# Mutating an Antibody Fv Against a Glutaredoxin-like Protein

The target was a glutaredoxin-like protein from Eurotiales, possibly a single domain of it.

Target sequence: MFPTRALLTSARLTLFTRAGCGLCDTAKNTVLQLQKRRSFEYVEQDIMDSGNKQWKDVYEFDVPVLHVQSVNDGLPKAADLSDARKLFHRWTEQEVERSVEEAEKQYS

Starting Fv, numbered sequentially along each chain: VH: EVQLVQSGAEVKKPGASVKVSCKASGYTLTRAYIYWVRQAPGQGLEWIGEIQTEDGKTNFNEKFKSRATLTVDTSTSTAYLELSSLRSEDTAVYYCARENGKTYWGQGTLVTVSS VL: DIQMTQSPSSLSASVGDRVTITCKASQNINSLLAWFQQKPGKAPKGLIRSADTLESGVPSRFSGSGSGTDFTLTISSLQPEDFATYYCQQYNSLPYTFGQGTKVEIK

All structures and binding effects described here, however plausible, were computed rather than measured.

## The heavy-chain loops and light-chain CDR-L1

The first mutant carried heavy-chain N100R in CDR-H3, where Asn100 only grazed target Leu23, Phe61, Val63 and His89. In this variant, the interaction with the target was predicted to weaken relative to the parent, the best design so far. No reliable pose emerged, perhaps because arginine was too long for the site.

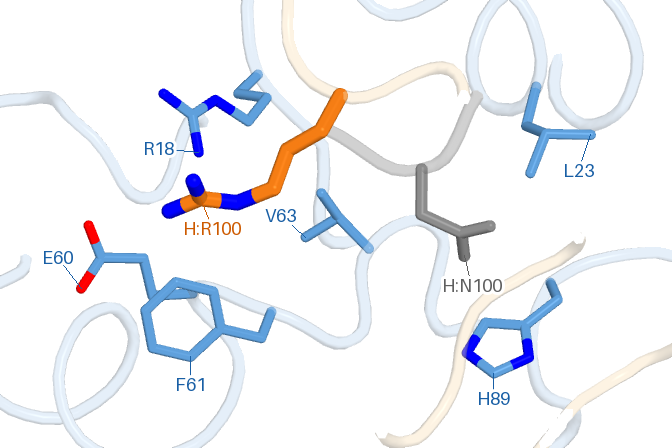
Heavy-chain N100R near target Leu23, Phe61, Val63 and His89, with the old side chain gray, the new one orange and target residues blue. These views use one predicted model apiece and draw its polar contacts as dashes; the description keeps to bonds found in a majority of the models.

Heavy-chain Y27E was paired with light-chain L32F. Tyr27 in CDR-H1 had no consistent target contact, while Leu32 in CDR-L1 lay against target helix residues Asp25, Thr26 and Asn29. The predicted binding outlook was negative. The complex could not be modelled with confidence, and neither mutation could be singled out.

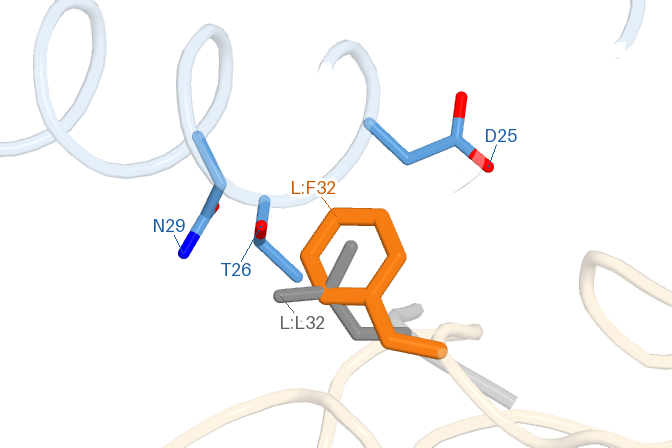
Light-chain L32F beside target Asp25, Thr26 and Asn29.

Heavy-chain R31Q removed a CDR-H1 arginine that packed against target Asp62 and formed a salt bridge with it. For this binder, the mutation was predicted to hinder binding. The binding mode became uncertain, plausibly because neutral glutamine could not replace the charge pair.

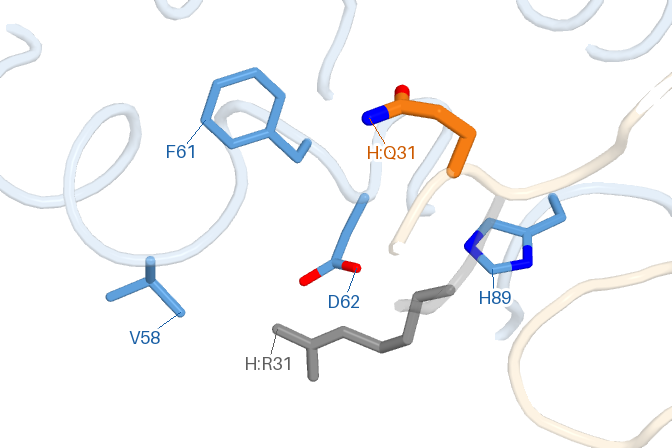
Heavy-chain R31Q, overlaid on the parent's pose, near target Phe61, Asp62 and His89.

## The light-chain contacts and CDR-H1

Light-chain S50R replaced a CDR-L2 serine that hydrogen-bonded to target Asp25. Under S50R, predicted affinity went up sharply, and this mutant became the parent. Arg50 packed against Asp25 and took over the salt bridge previously made by light-chain Arg49, which now touched target Gly22. Heavy-chain Arg31 and Asn100 also gained hydrogen bonds, to target His89 and the Phe61 backbone respectively. A well-placed positive charge probably suited the acidic helix residue and helped seat the whole Fv.

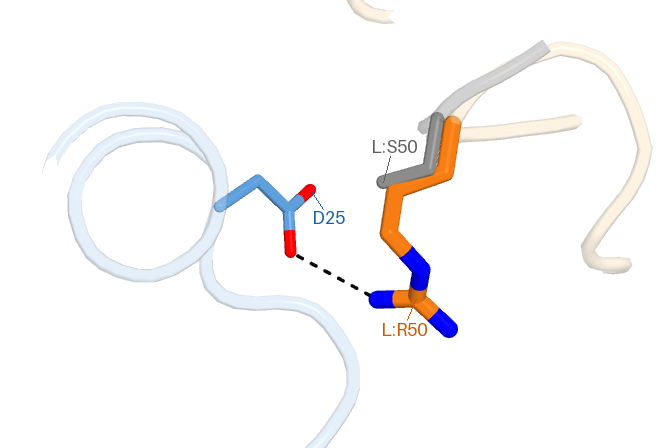
Light-chain S50R beside target Asp25.

Light-chain L94Y enlarged a CDR-L3 leucine that rested on target Arg90. Once tyrosine was in the sequence, expected affinity was much lower. No dependable pose was found, suggesting that the ring fitted poorly beside Arg90.

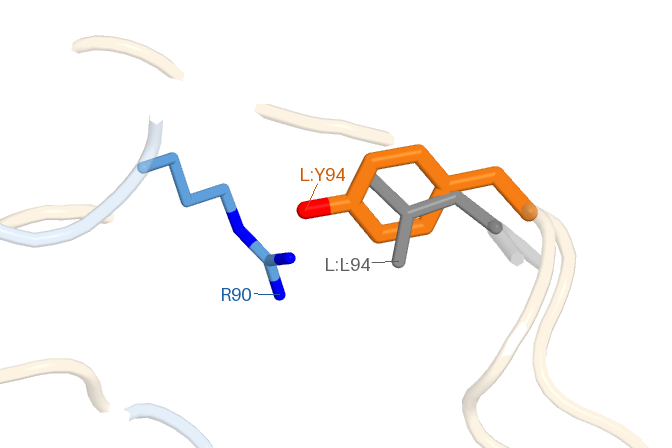
Light-chain L94Y, overlaid on the parent's pose, beside target Arg90.

Heavy-chain R31D reversed the charge of Arg31, which now touched target Phe88 and His89 as well as pairing with Asp62. The prediction was that R31D impaired binding. Asp31 formed a salt bridge with target Arg18 instead, and heavy-chain Asn100 lost its bond to the Phe61 backbone. The new charge pair apparently could not make up for arginine's contacts.

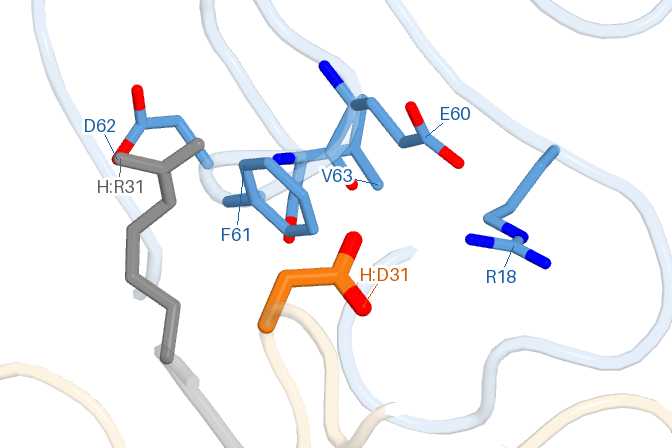
Heavy-chain R31D, with the parent overlaid on the new pose, near target Arg18, Phe61 and Asp62.

Light-chain R50Y and Y91T came together. Arg50 paired with target Asp25, while Tyr91 in CDR-L3 packed on Gly22 and Asp25 and hydrogen-bonded to Asp25 and Thr26. In this variant, the modelled interaction was weakened. Tyr50 still touched Asp25, but Thr91 kept only the backbone bond to Thr26. Despite new CDR-H3 contacts with target Gly20 and Gly22, the combined loss of polar bonds to Asp25 was the likely cost.

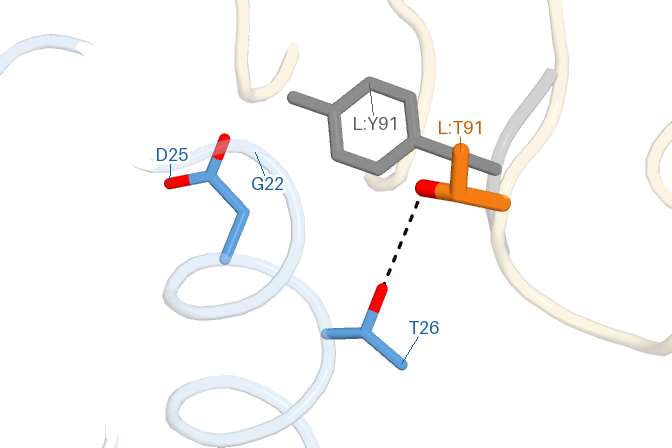
Light-chain Y91T beside target Gly22, Asp25 and Thr26.

The next mutant combined heavy-chain Y33F with light-chain R50L. Tyr33 in CDR-H1 lay against target Leu23, His89 and Arg90, and Arg50 supplied the salt bridge to Asp25. The computed outlook for binding was unfavorable. Both replacements kept their packing, and light-chain Arg49 resumed pairing with Asp25, but heavy-chain Glu99 lost its salt bridge to Arg90. The missing charge at position 50 may have mattered, though the missing hydroxyl could not be excluded.

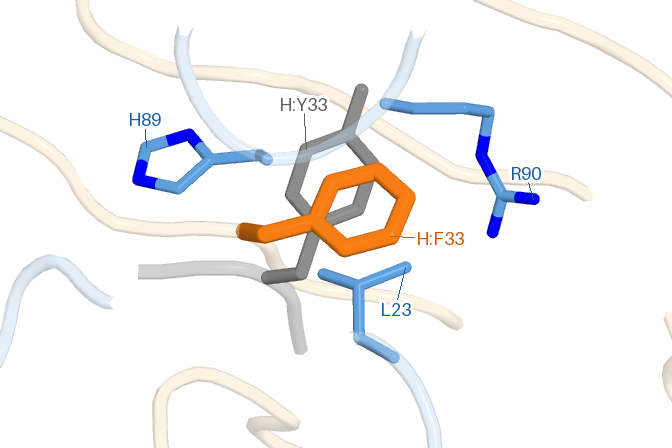
Heavy-chain Y33F among target Leu23, His89 and Arg90.

Heavy-chain R31A cut back the side chain that reached target Asp62, Phe88 and His89. For this binder, alanine was predicted to hinder binding severely, and it left no credible pose. Together with the glutamine and aspartate mutants, this suggested that the site needed both reach and positive charge.

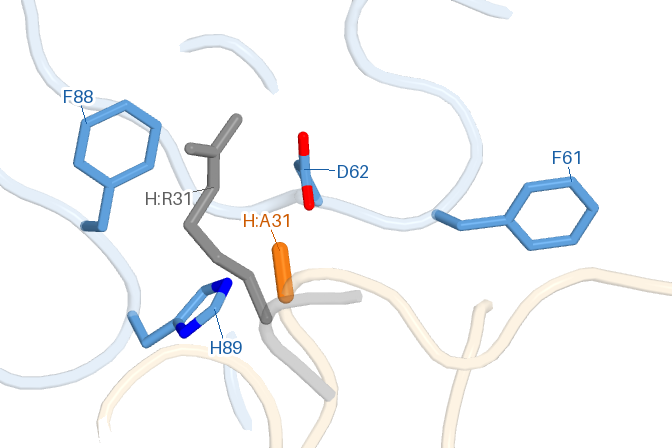
Heavy-chain R31A, overlaid on the parent's pose, near target Asp62, Phe88 and His89.

## CDR-H3 and the surrounding contacts

Heavy-chain E99L replaced a glutamate that packed on target Leu23 and formed a salt bridge with Arg90. Under E99L, computed affinity went down. Leu99 kept the Leu23 contact and made backbone hydrogen bonds with target Gly22 and Leu23, but it could not pair with Arg90. Heavy-chain Lys102 also came close to the like-charged target Arg18. Both electrostatic changes probably counted against it.

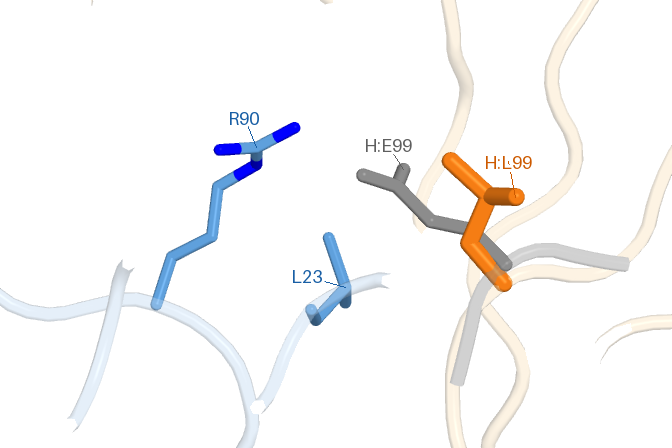
Heavy-chain E99L near target Leu23 and Arg90.

Heavy-chain N100A was combined with heavy-chain T103E. Asn100 touched target Leu23 and His89 and bonded to the Phe61 backbone, whereas Thr103 merely brushed Gly20. With both mutations in place, predicted affinity was higher, and the pair was carried forward. Ala100 kept the His89 contact, and Glu103 made a backbone-to-backbone hydrogen bond with Gly20, although some contacts elsewhere disappeared. A smaller residue at 100 may have let the loop settle, but neither mutation was tested alone.

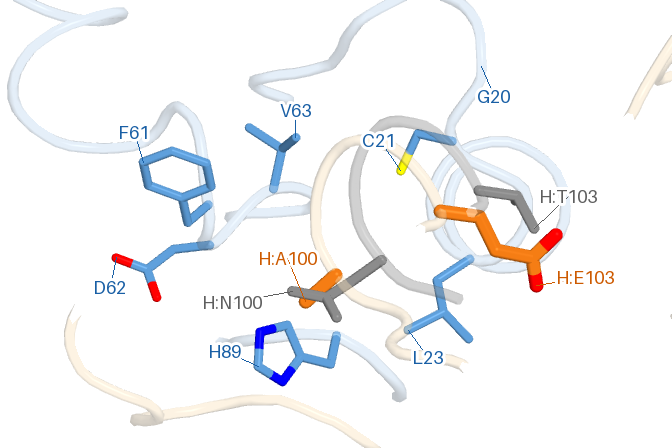
Heavy-chain N100A and T103E near target Gly20, Leu23, Phe61 and His89.

Heavy-chain E99D and light-chain R50S altered the residues that formed salt bridges with target Arg90 and Asp25, respectively. The pair was predicted to impair binding greatly. No trustworthy pose remained, possibly because charge pairs on both chains were disturbed at once.

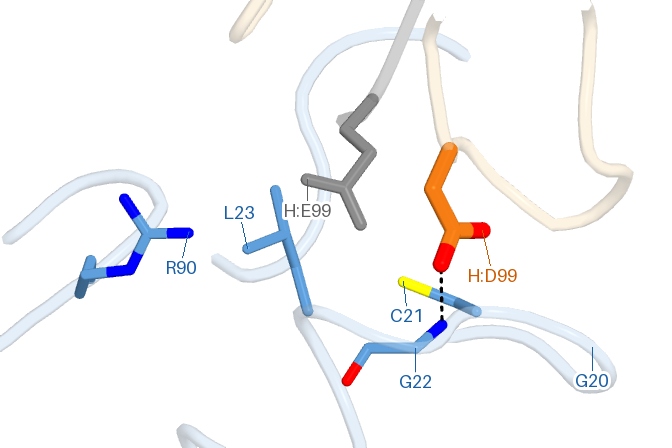
Heavy-chain E99D near target Gly22, Leu23 and Arg90.

Heavy-chain Y27D changed the CDR-H1 tyrosine, which by now rested against target Phe61. In this variant, the predicted interaction was strengthened, making it the new parent. Asp27 also touched Phe61, while heavy-chain Arg31 exchanged its backbone bond to His89 for packing against it. These small shifts did not explain the gain.

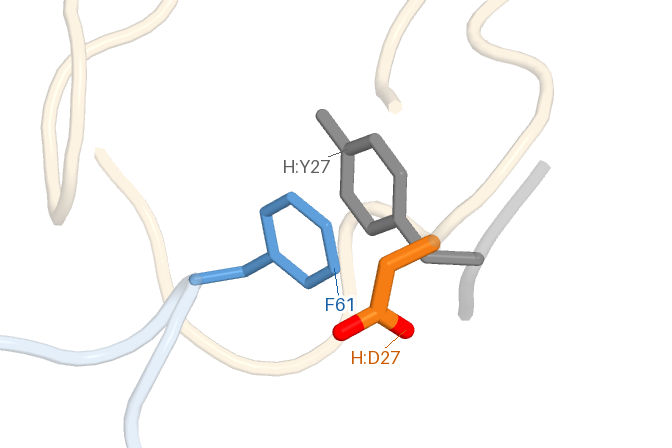
Heavy-chain Y27D beside target Phe61.

Heavy-chain K102D reversed the charge of a lysine that only skimmed target Arg18, Gly20 and Glu60. The predicted binding outlook was strongly negative, and the Fv could not be placed confidently. Repulsion from Glu60 was conceivable, but such light contacts hardly accounted for so large an effect.

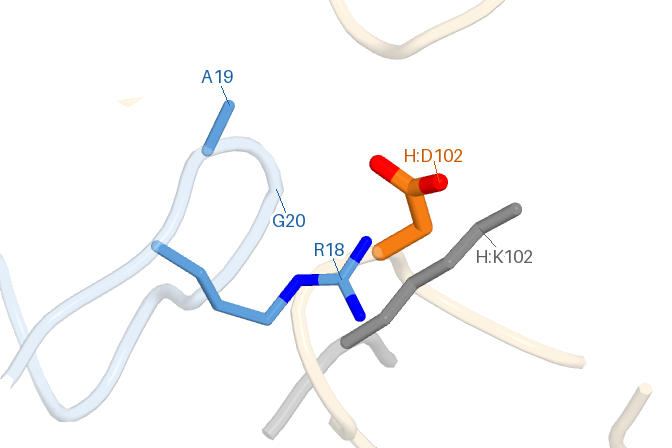
Heavy-chain K102D, overlaid on the parent's pose, near target Arg18, Ala19 and Gly20.

Heavy-chain G101N added a side chain to a glycine whose backbone hydrogen-bonded to that of target Val63. For this binder, G101N was expected to hinder binding markedly. No convincing pose was obtained. Such a close approach may have required glycine's small size or its freedom of backbone shape.

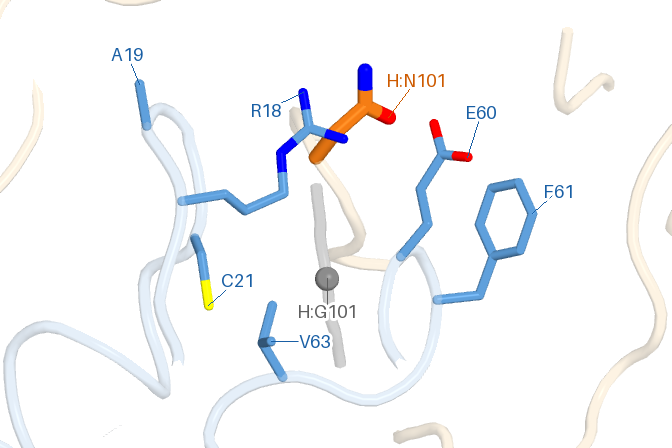
Heavy-chain G101N, overlaid on the parent's pose, near target Cys21, Phe61 and Val63.

Heavy-chain E99D was then tried alone, shortening the glutamate that touched target Leu23 and paired with Arg90. Under this mutation, modelled affinity fell. Asp99 still met Leu23 but lost the salt bridge. Leucine had lacked the charge, and aspartate apparently lacked the reach.

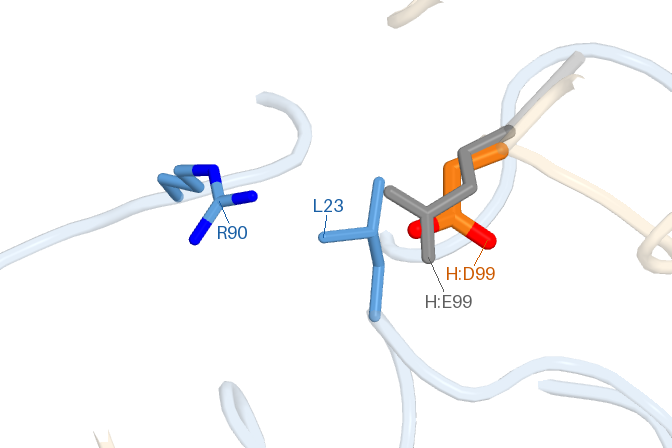
Heavy-chain E99D near target Leu23 and Arg90.

Heavy-chain Y104F was paired with light-chain Y91R. Tyr104 had only marginal contact with target Phe61, while Tyr91 covered Gly22, Asp25 and Thr26 and hydrogen-bonded to Asp25. Once both were replaced, expected affinity was far lower, with no well-defined pose. Losing the more engaged Tyr91 seemed the likelier cause, although the effects were not separated.

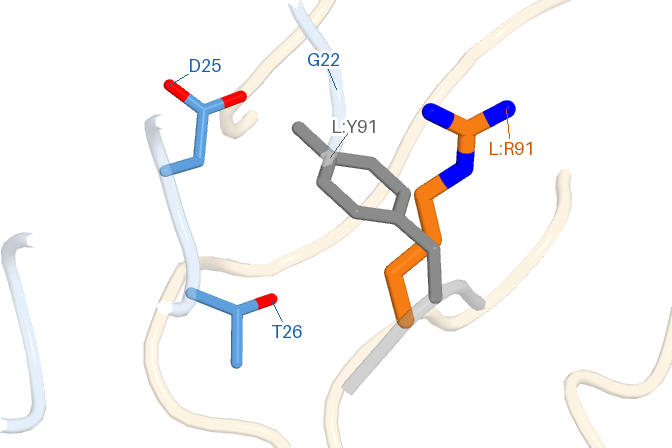
Light-chain Y91R beside target Gly22, Asp25 and Thr26.

Heavy-chain G101E put glutamate in place of the glycine bonded to the target Val63 backbone. It was predicted to impair binding substantially, and the pose was unresolved. As with asparagine, the loop probably could not accommodate the side chain.

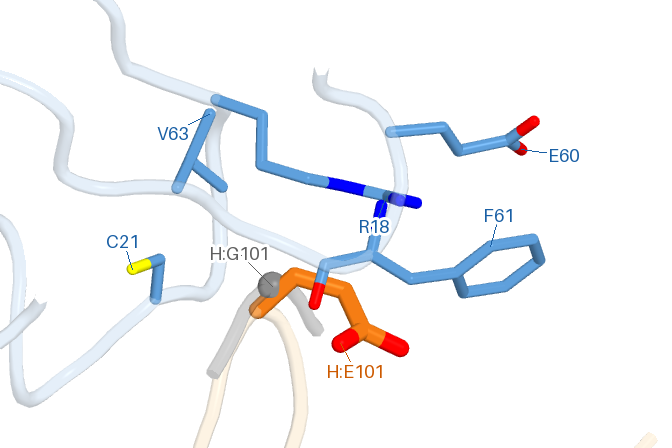
Heavy-chain G101E, overlaid on the parent's pose, near target Glu60, Phe61 and Val63.

## The interface as a whole

The best design carried light-chain S50R and heavy-chain Y27D, N100A and T103E. Its modelled interface was confident, and its predicted binding was far better than that of the starting Fv.

Final sequence: VH: EVQLVQSGAEVKKPGASVKVSCKASGDTLTRAYIYWVRQAPGQGLEWIGEIQTEDGKTNFNEKFKSRATLTVDTSTSTAYLELSSLRSEDTAVYYCAREAGKEYWGQGTLVTVSS VL: DIQMTQSPSSLSASVGDRVTITCKASQNINSLLAWFQQKPGKAPKGLIRRADTLESGVPSRFSGSGSGTDFTLTISSLQPEDFATYYCQQYNSLPYTFGQGTKVEIK

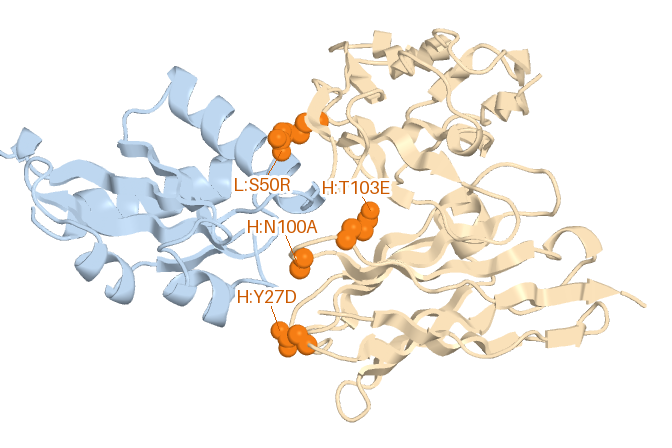
The final complex, with the target pale blue, the binder pale orange and the mutated side chains as orange spheres.

The predictions favored long, charged side chains opposite complementary target residues: light-chain Arg50 for Asp25, heavy-chain Arg31 for Asp62, and heavy-chain Glu99 for Arg90, which also paired with heavy-chain Glu50. Between these pairs, light-chain Leu32 and Tyr91 covered the target helix, and heavy-chain Tyr33 packed on Leu23, His89 and Arg90, though these positions were only ever changed alongside others.

In the heavy chain, the models preferred glycine at 101 against the target Val63 backbone, alanine at 100 together with glutamate at 103, and aspartate over tyrosine at 27, beside Phe61. They disfavored shortening or neutralizing the charged residues at 31 and 99, reversing the charge at 31 or 102, and adding bulk at heavy-chain 100 and 101 or light-chain 94.